Editing a nanobody against a Rieske domain-containing protein

The target is a Rieske domain-containing protein from Mortierellaceae, possibly just one domain of it: MIKVIEIPQPGRYPPQKRIAVSFFHNKWYAFINICPHQGSALSRGTMTDIEDMGIVWGAGVTCSLHSWTFDVSSGQSDSTRFVIDTHDVKEIDGHVFVSEKPKNGHIAGPRRDFGGREMN

The starting nanobody, numbered sequentially rather than by an antibody scheme: QVQLVESGGGLVQAGDSLRLSCAASGRTSRINGMGWFRQAPGKERERVASINYDGDDTDYADSVKGRFTISRDNAKRTLYLQMNTLKPEDTAVYYCAARYGLRELYWGQGTQVTVSS

A model of the two together, with the target as the first chain:
Amino acid sequence: MIKVIEIPQPGRYPPQKRIAVSFFHNKWYAFINICPHQGSALSRGTMTDIEDMGIVWGAGVTCSLHSWTFDVSSGQSDSTRFVIDTHDVKEIDGHVFVSEKPKNGHIAGPRRDFGGREMN
Amino acid sequence: QVQLVESGGGLVQAGDSLRLSCAASGRTSRINGMGWFRQAPGKERERVASINYDGDDTDYADSVKGRFTISRDNAKRTLYLQMNTLKPEDTAVYYCAARYGLRELYWGQGTQVTVSS
């Protein structure tokens, strides 16, 4: 199950952006709730293992509209050169906290977030 | 294209430690998850450890849990494997692997680790 929260994006319109948050295989993940293709909500997509040669290398989210899969740590996809922003998540005393800044700012690639809100 | 070069292998005695390094060069901007694999003579290559881009999601083969630690330094584009309490069964050629994007894998040439009793 993928939940959606809002976090500030100071100096930008709209002033909040929507972040998908998911607990998957005993770990929290957070990422922009916007597929860069057409702005569909990634929260309507599916969390999946990124598997190759029988080895699970990480976790991804697959967009429900065109089935683009993004690694939820790096933000990268084989379907596109776009990168999605991903965020740090911490659980403290039963509460989940999501970083304001993306954790993957050093990964090369264009970001396309449609202003931080899904187009659905 | 990405090139991976392992170093740090050698001949050691059981109980010793070694630290392997893997330097990535070339078109490293889309390097994602990384891992260490090993292959002993007459056996298939097996995963030893893997680490996601962030360094916070690691996985280990059961045979090395508690003894080996994988880590990475993304600024240096280097992957590490700290191998403690080495056993003769750890003798193998150790290979660095890096994912480019989601699926494409690049491999290093390998470094020999030999653990004598």
């Amino acid at each position: 199950m993928i939940k959606v929260i809002e976090i500030p994006q100071p100096g930008r319109y709209p002033p909040q952006k929507r972040i998908a948050v998911s607990f998957f295989h005993n770990k929290w993940y957070a990422f922009i709730n916007i597929c860069p293709h057409q702005g569909s909500a990634l929260s309507r997509g599916t969390m999946t293992d990124i598997e190759d040669m029988g080895i699970v290398w990480g976790a991804g989210v697959t967009c429900s509209l065109h089935s683009w899969t993004f690694d939820v740590s790096s933000g990268q996809s084989d379907s596109t050169r776009f990168v999605i922003d991903t965020h740090d998540v911490k659980e403290i005393d039963g509460h989940v906290f999501v970083s304001e800044k993306p954790k993957n700012g050093h990964i090369a690639g264009p970001r396309r977030d449609f202003g931080g809100r899904e187009m659905n | 294209q990405v090139q991976l070069v392992e170093s740090g292998g050698g001949l050691v005695q059981a109980g010793d430690s070694l630290r392997l390094s893997c330097a990535a060069s070339g078109r490293t901007s889309r390097i994602n998850g990384m891992g260490w694999f090993r292959q002993a003579p007459g056996k298939e290559r097996e995963r030893v450890a893997s680490i996601n881009y962030d360094g916070d999601d690691t996985d280990y083969a059961d045979s090395v849990k508690g003894r080996f630690t994988i880590s990475r330094d993304n600024a240096k584009r280097t992957l590490y494997l700290q191998m403690n309490t080495l056993k003769p069964e750890d003798t193998a050629v150790y290979y660095c692997a890096a994912r480019y994007g989601l699926r494409e894998l690049y491999w290093g040439q390998g470094t020999q680790v030999t653990v004598s009793s």

All structures and outcomes here are computed predictions, with no experiment behind them.

What happens when G35D puts an acid into the binder's CDR1?

Result: The design ranks far lower than the incumbent, the best design so far. Gly35 only grazes target Trp57, and the aspartate variant has no reliable pose. A charged side chain may be hard to accommodate beside that aromatic ring.

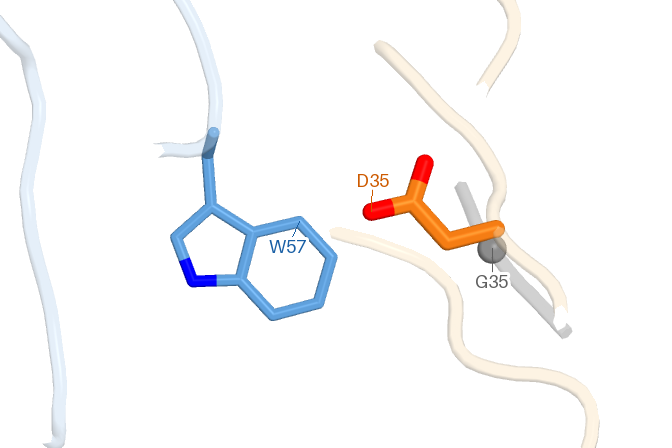
G35D beside target Trp57, with the old side chain gray, the new one orange and target residues blue. Throughout, dashed lines are the polar contacts of just the one model drawn; the text counts only contacts that most of the models share.

How does L105P fare in CDR3?

Result: Predicted binding is weaker. Leu105 rests against target Met53 and Trp57, while proline leaves the placement uncertain. Proline probably gives up hydrophobic reach and constrains the backbone.

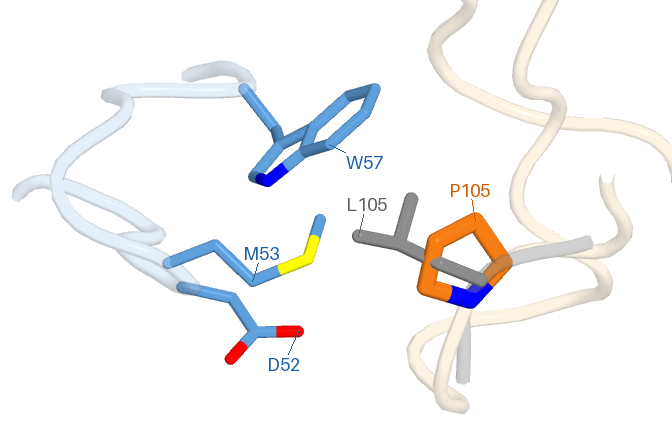
L105P with target Asp52, Met53 and Trp57.

What does L102S, also in CDR3, do?

Result: It is predicted to be harmless, and the incumbent stays. Leu102 touches target Thr69, Asp71, Ser77 and Asp78, with a backbone hydrogen bond to the last. Serine keeps only packing against Asp78, and binder Arg30 changes partners. Leucine's bulk seems dispensable here.

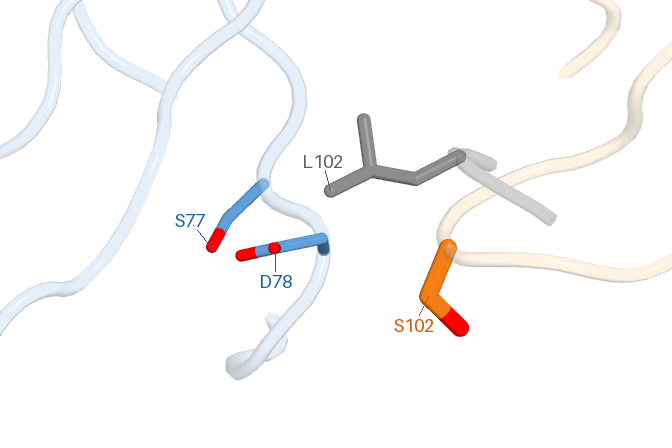
L102S near target Ser77 and Asp78, with the old binder laid onto the new pose.

What follows from A97L at the base of CDR3?

Result: The rank hardly moves. Leucine packs against target Trp57, which alanine merely brushes, but binder Leu105 loses its own contact with that ring. The gain may simply be offset.

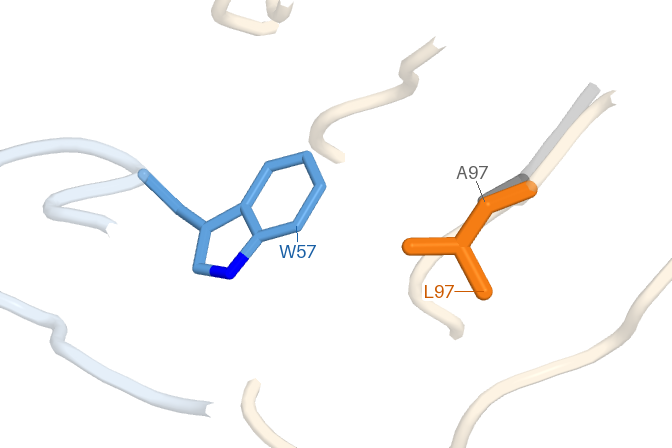
A97L beside target Trp57.

What is the effect of Y53F, which removes a hydroxyl from CDR2?

Result: Predicted binding is about the same. Phenylalanine keeps tyrosine's contacts with target Ser74 and Ile107 and adds Ser73 and His106. The hydroxyl appears unnecessary.

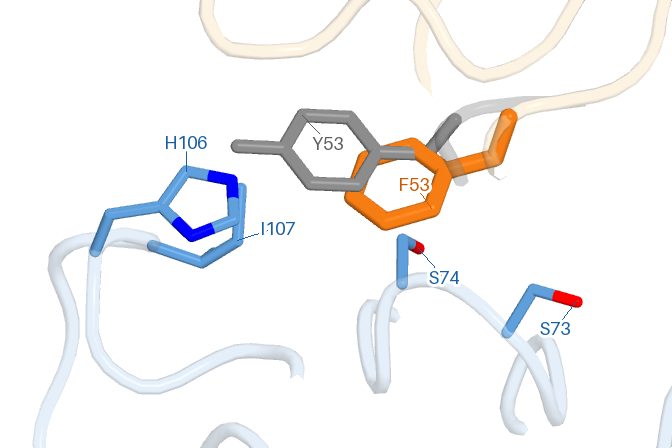
Y53F with target Ser73, Ser74, His106 and Ile107.

Where does Y100V in CDR3 leave the design?

Result: It ranks level with the incumbent. Tyr100 scarcely reaches target Asp78, and valine has no lasting contact, so there is probably little to lose.

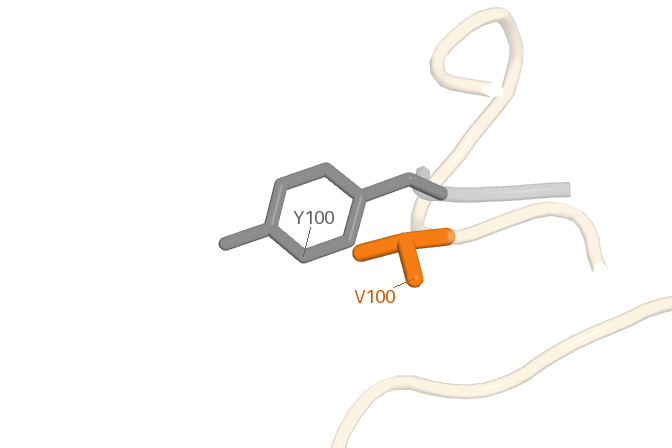
A close-up of Y100V, with no target residue near enough to draw.

What comes of reversing a CDR3 charge with R103E?

Result: The edit is predicted to be neutral. Arg103 bonds to target Asp78 through its backbone, whereas glutamate makes no persistent contact. Binder Arg99 gains a salt bridge to target Asp52, which may compensate.

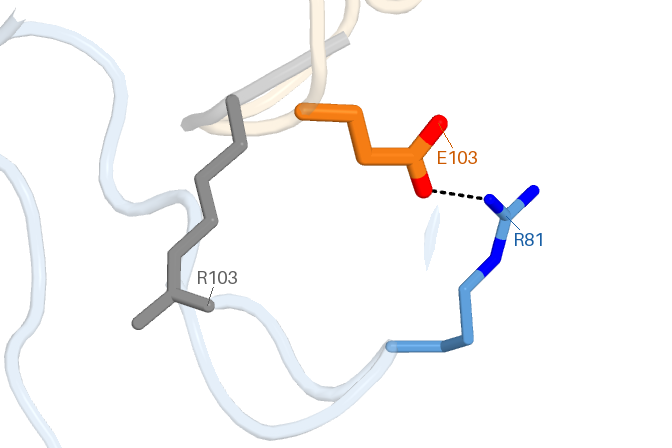
R103E near target Arg81, with the old binder laid onto the new pose.

How does the CDR2 edit D54Q compare?

Result: It ranks lower. Asp54 forms a hydrogen bond with target Ser73 and a salt bridge with Lys103, and no convincing pose emerges with glutamine. The longer, neutral side chain cannot form a salt bridge, a plausible cause.

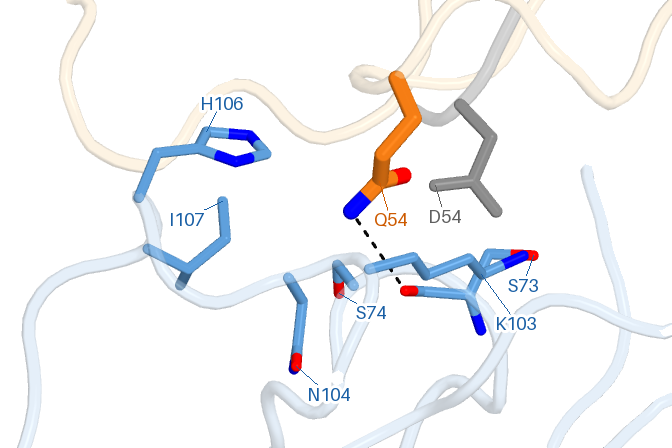
D54Q with target residues including Ser73, Lys103 and His106.

What if the binder's position 53 takes an acid, through Y53E?

Result: The edit is predicted to be harmful. Tyrosine lies against target Ser74 and Ile107, but the glutamate variant cannot be placed reliably. Since phenylalanine is tolerated, this patch may prefer a ring to a flexible, charged chain.

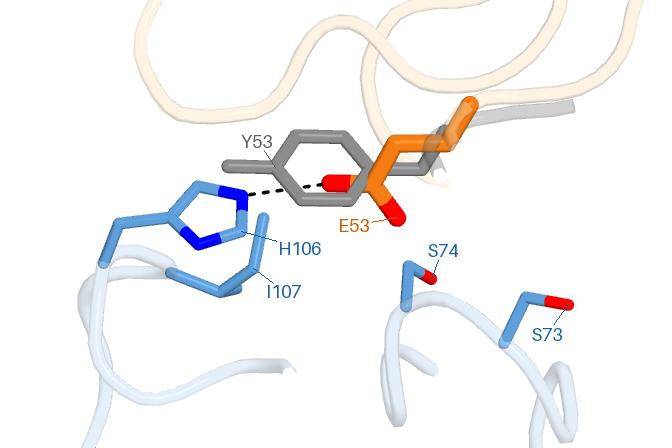
Y53E with target Ser73, Ser74, His106 and Ile107.

And how does Y53H fare?

Result: Predicted binding is essentially unchanged. Histidine keeps the contact with target Ser74 but loses Ile107. All three rings perform alike, suggesting that a flat, largely uncharged side chain matters more than any one contact.

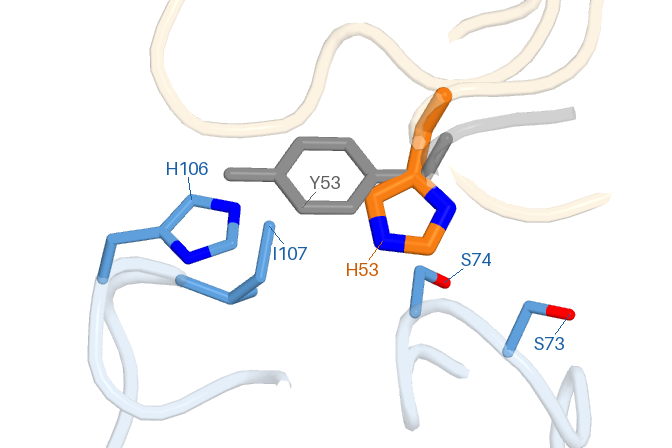
Y53H with target Ser73, Ser74, His106 and Ile107.

What do N52T and D56T do together in CDR2?

Result: The pair ranks lower. In the incumbent, Asn52 skims target Lys27 and Ser73, and Asp56 forms a salt bridge with Lys27. With both threonines the pose is uncertain. Losing the bridge could be responsible, but this step cannot separate the edits.

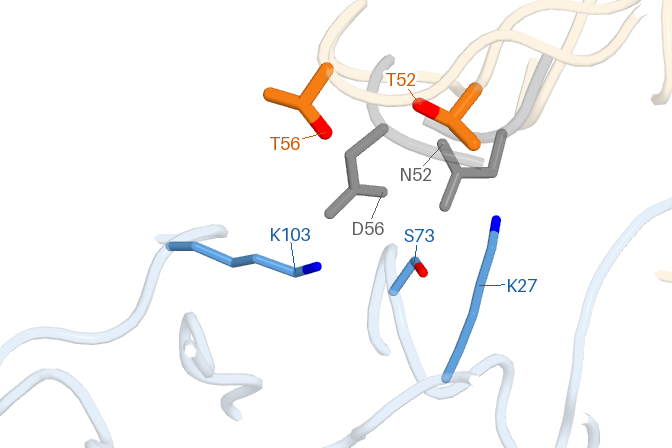
N52T and D56T near target Lys27, Ser73 and Lys103.

What happens when G101V adds a side chain in CDR3?

Result: Predicted binding is stronger, and this becomes the incumbent. Glycine makes only glancing contact with target Gln76 and Asp78, while valine packs against both and Ser77. A compact, branched side chain probably fills spare room and may steady the loop.

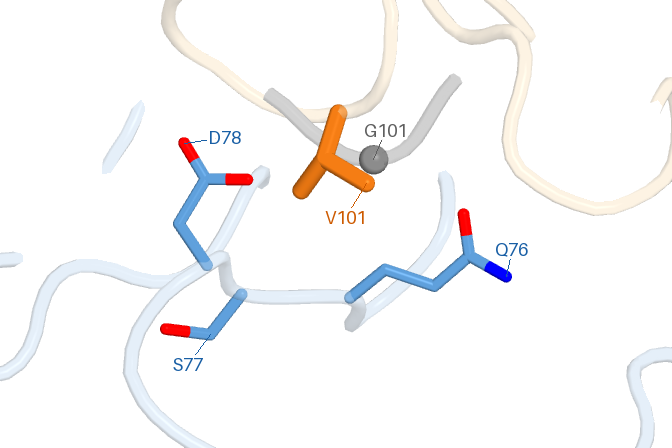
G101V with target Gln76, Ser77 and Asp78.

With Val101 in place, what does S29F do in CDR1?

Result: It is predicted to be helpful and is carried forward. Serine and phenylalanine make the same backbone hydrogen bond to target Gln76, so direct contacts do not explain the gain. The effect may be indirect: binder Arg30 recovers a salt bridge to target Asp78, and binder Val101 gains a backbone hydrogen bond to it.

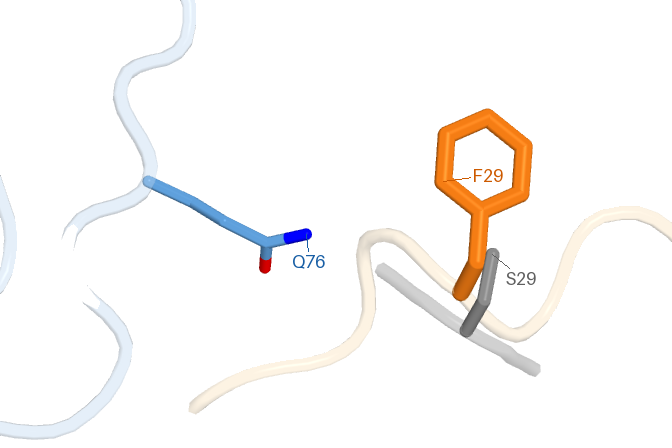
S29F beside target Gln76.

How does the binder respond to G33P in CDR1 together with R99K in CDR3?

Result: It ranks higher, and both edits join the incumbent. Pro33 packs against target Trp57, which glycine hardly reaches. Lys99 gives up arginine's salt bridge to target Asp52 but lies against Ile50, Asp52 and Trp57. Binder Ser50 also meets Trp57, and binder Ile31 engages target Gln76 and Ile107. Fuller enclosure of the tryptophan may explain the gain, though neither edit can be credited alone.

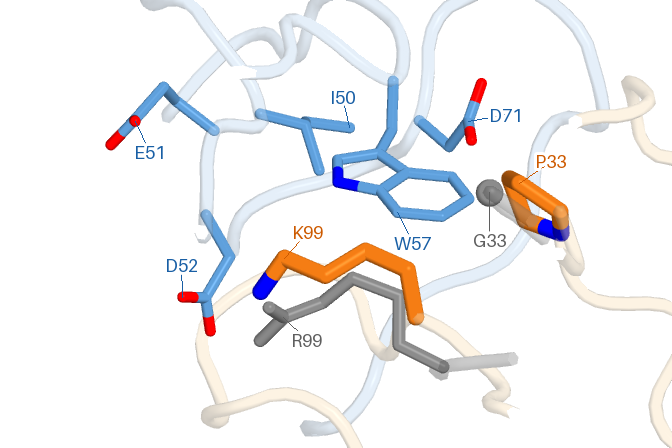
G33P and R99K with target residues including Ile50, Asp52 and Trp57.

What is the outcome of pairing K99Y with Y100G in CDR3?

Result: Predicted binding is much weaker. The incumbent's Lys99 contacts target Ile50, Asp52 and Trp57, and its Tyr100 now rests on Asp78. The variant has no dependable pose. A rigid ring may fit poorly where a flexible chain lay, or glycine may loosen the loop; the two effects are not separated.

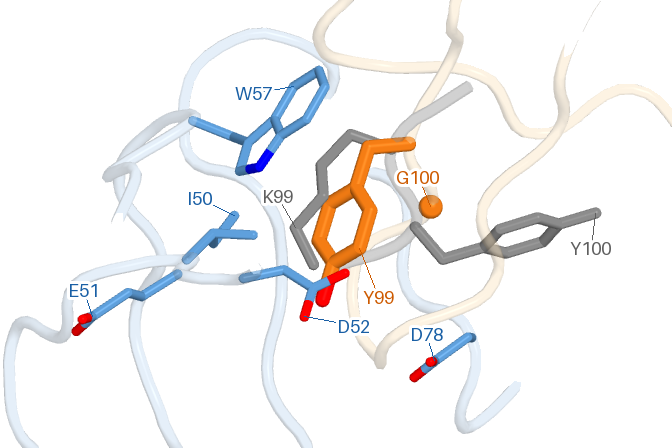
K99Y and Y100G near target Ile50, Asp52, Trp57 and Asp78.

What does L102F do to the binder's CDR3?

Result: It ranks far lower. Phenylalanine keeps leucine's contact with target Thr69 and its backbone bond to Asp78, and adds Thr48 and Ile50. However, binder Val101 loses target Ile50 and Thr69, so the ring may displace its neighbor. Serine's tolerance on the starting design fits a position that accepts less bulk more readily than more.

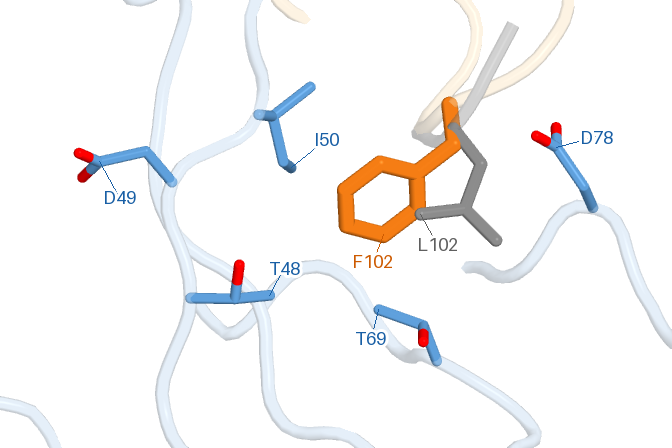
L102F with target residues including Thr48, Ile50, Thr69 and Asp78.

What happens when V101G restores glycine in CDR3?

Result: The edit is predicted to be very harmful. The incumbent's valine packs against target Ile50, Thr69 and Asp78, with a backbone hydrogen bond to Asp78. Glycine only brushes Ile50 and Asp78, and the pose shifts. New salt bridges from CDR2 do not rescue it, which supports valine's role as an anchor.

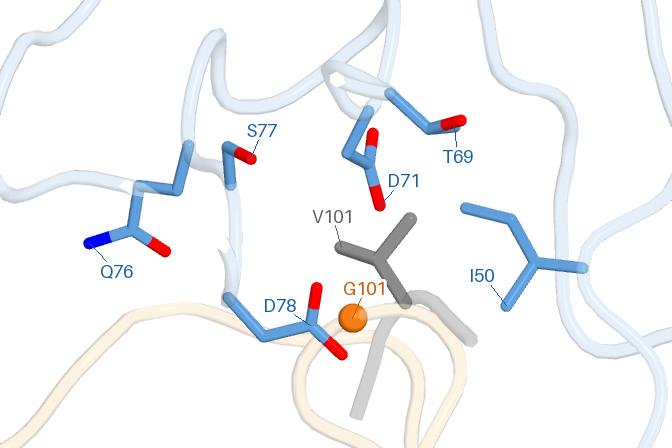
V101G with target residues including Ile50, Thr69 and Asp78.

The best design carries S29F, G33P, R99K and G101V. It ranks far higher than the start, and its interface is predicted with confidence: QVQLVESGGGLVQAGDSLRLSCAASGRTFRINPMGWFRQAPGKERERVASINYDGDDTDYADSVKGRFTISRDNAKRTLYLQMNTLKPEDTAVYYCAAKYVLRELYWGQGTQVTVSS

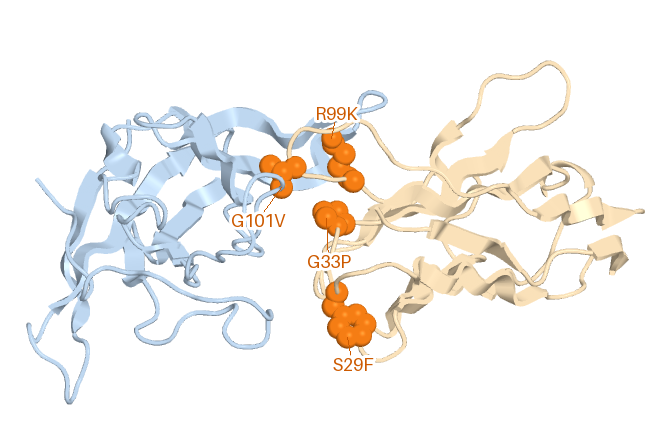
The final complex, with the target pale blue, the binder pale orange and side chains that differ from the start as orange spheres.

The predictions favor a binder that covers the target's hydrophobic strand residues. Target Trp57 is surrounded by binder Pro33, Phe37, Ser50, Lys99 and Leu105, while the framework's Phe37, Arg47 and Trp107 cover target Met53 and Ile55 between them. Mostly nonpolar surfaces suit this patch, including the long carbon chain of lysine.

They also favor a compact hydrophobic side chain at binder position 101, against target Ile50, Thr69 and Asp78, with a modestly sized neighbor at 102. Both residues bond to Asp78 through their backbones. In CDR1, Arg30 and Ile31 hydrogen-bond to target Ser77 and Gln76, and phenylalanine is preferred to serine at 29 for unclear reasons. In CDR2, the predictions favor a ring at 53, beside target Ser74 and Ile107, and aspartate at 54, which ends up against target His106.

The binder edits to avoid are aspartate at 35, glutamate at 53, glutamine at 54, glycine at 101, phenylalanine at 102 and proline at 105, along with the pairs N52T with D56T and K99Y with Y100G. Extra contacts at one position do not ensure stronger predicted binding, especially when a neighbor loses its own.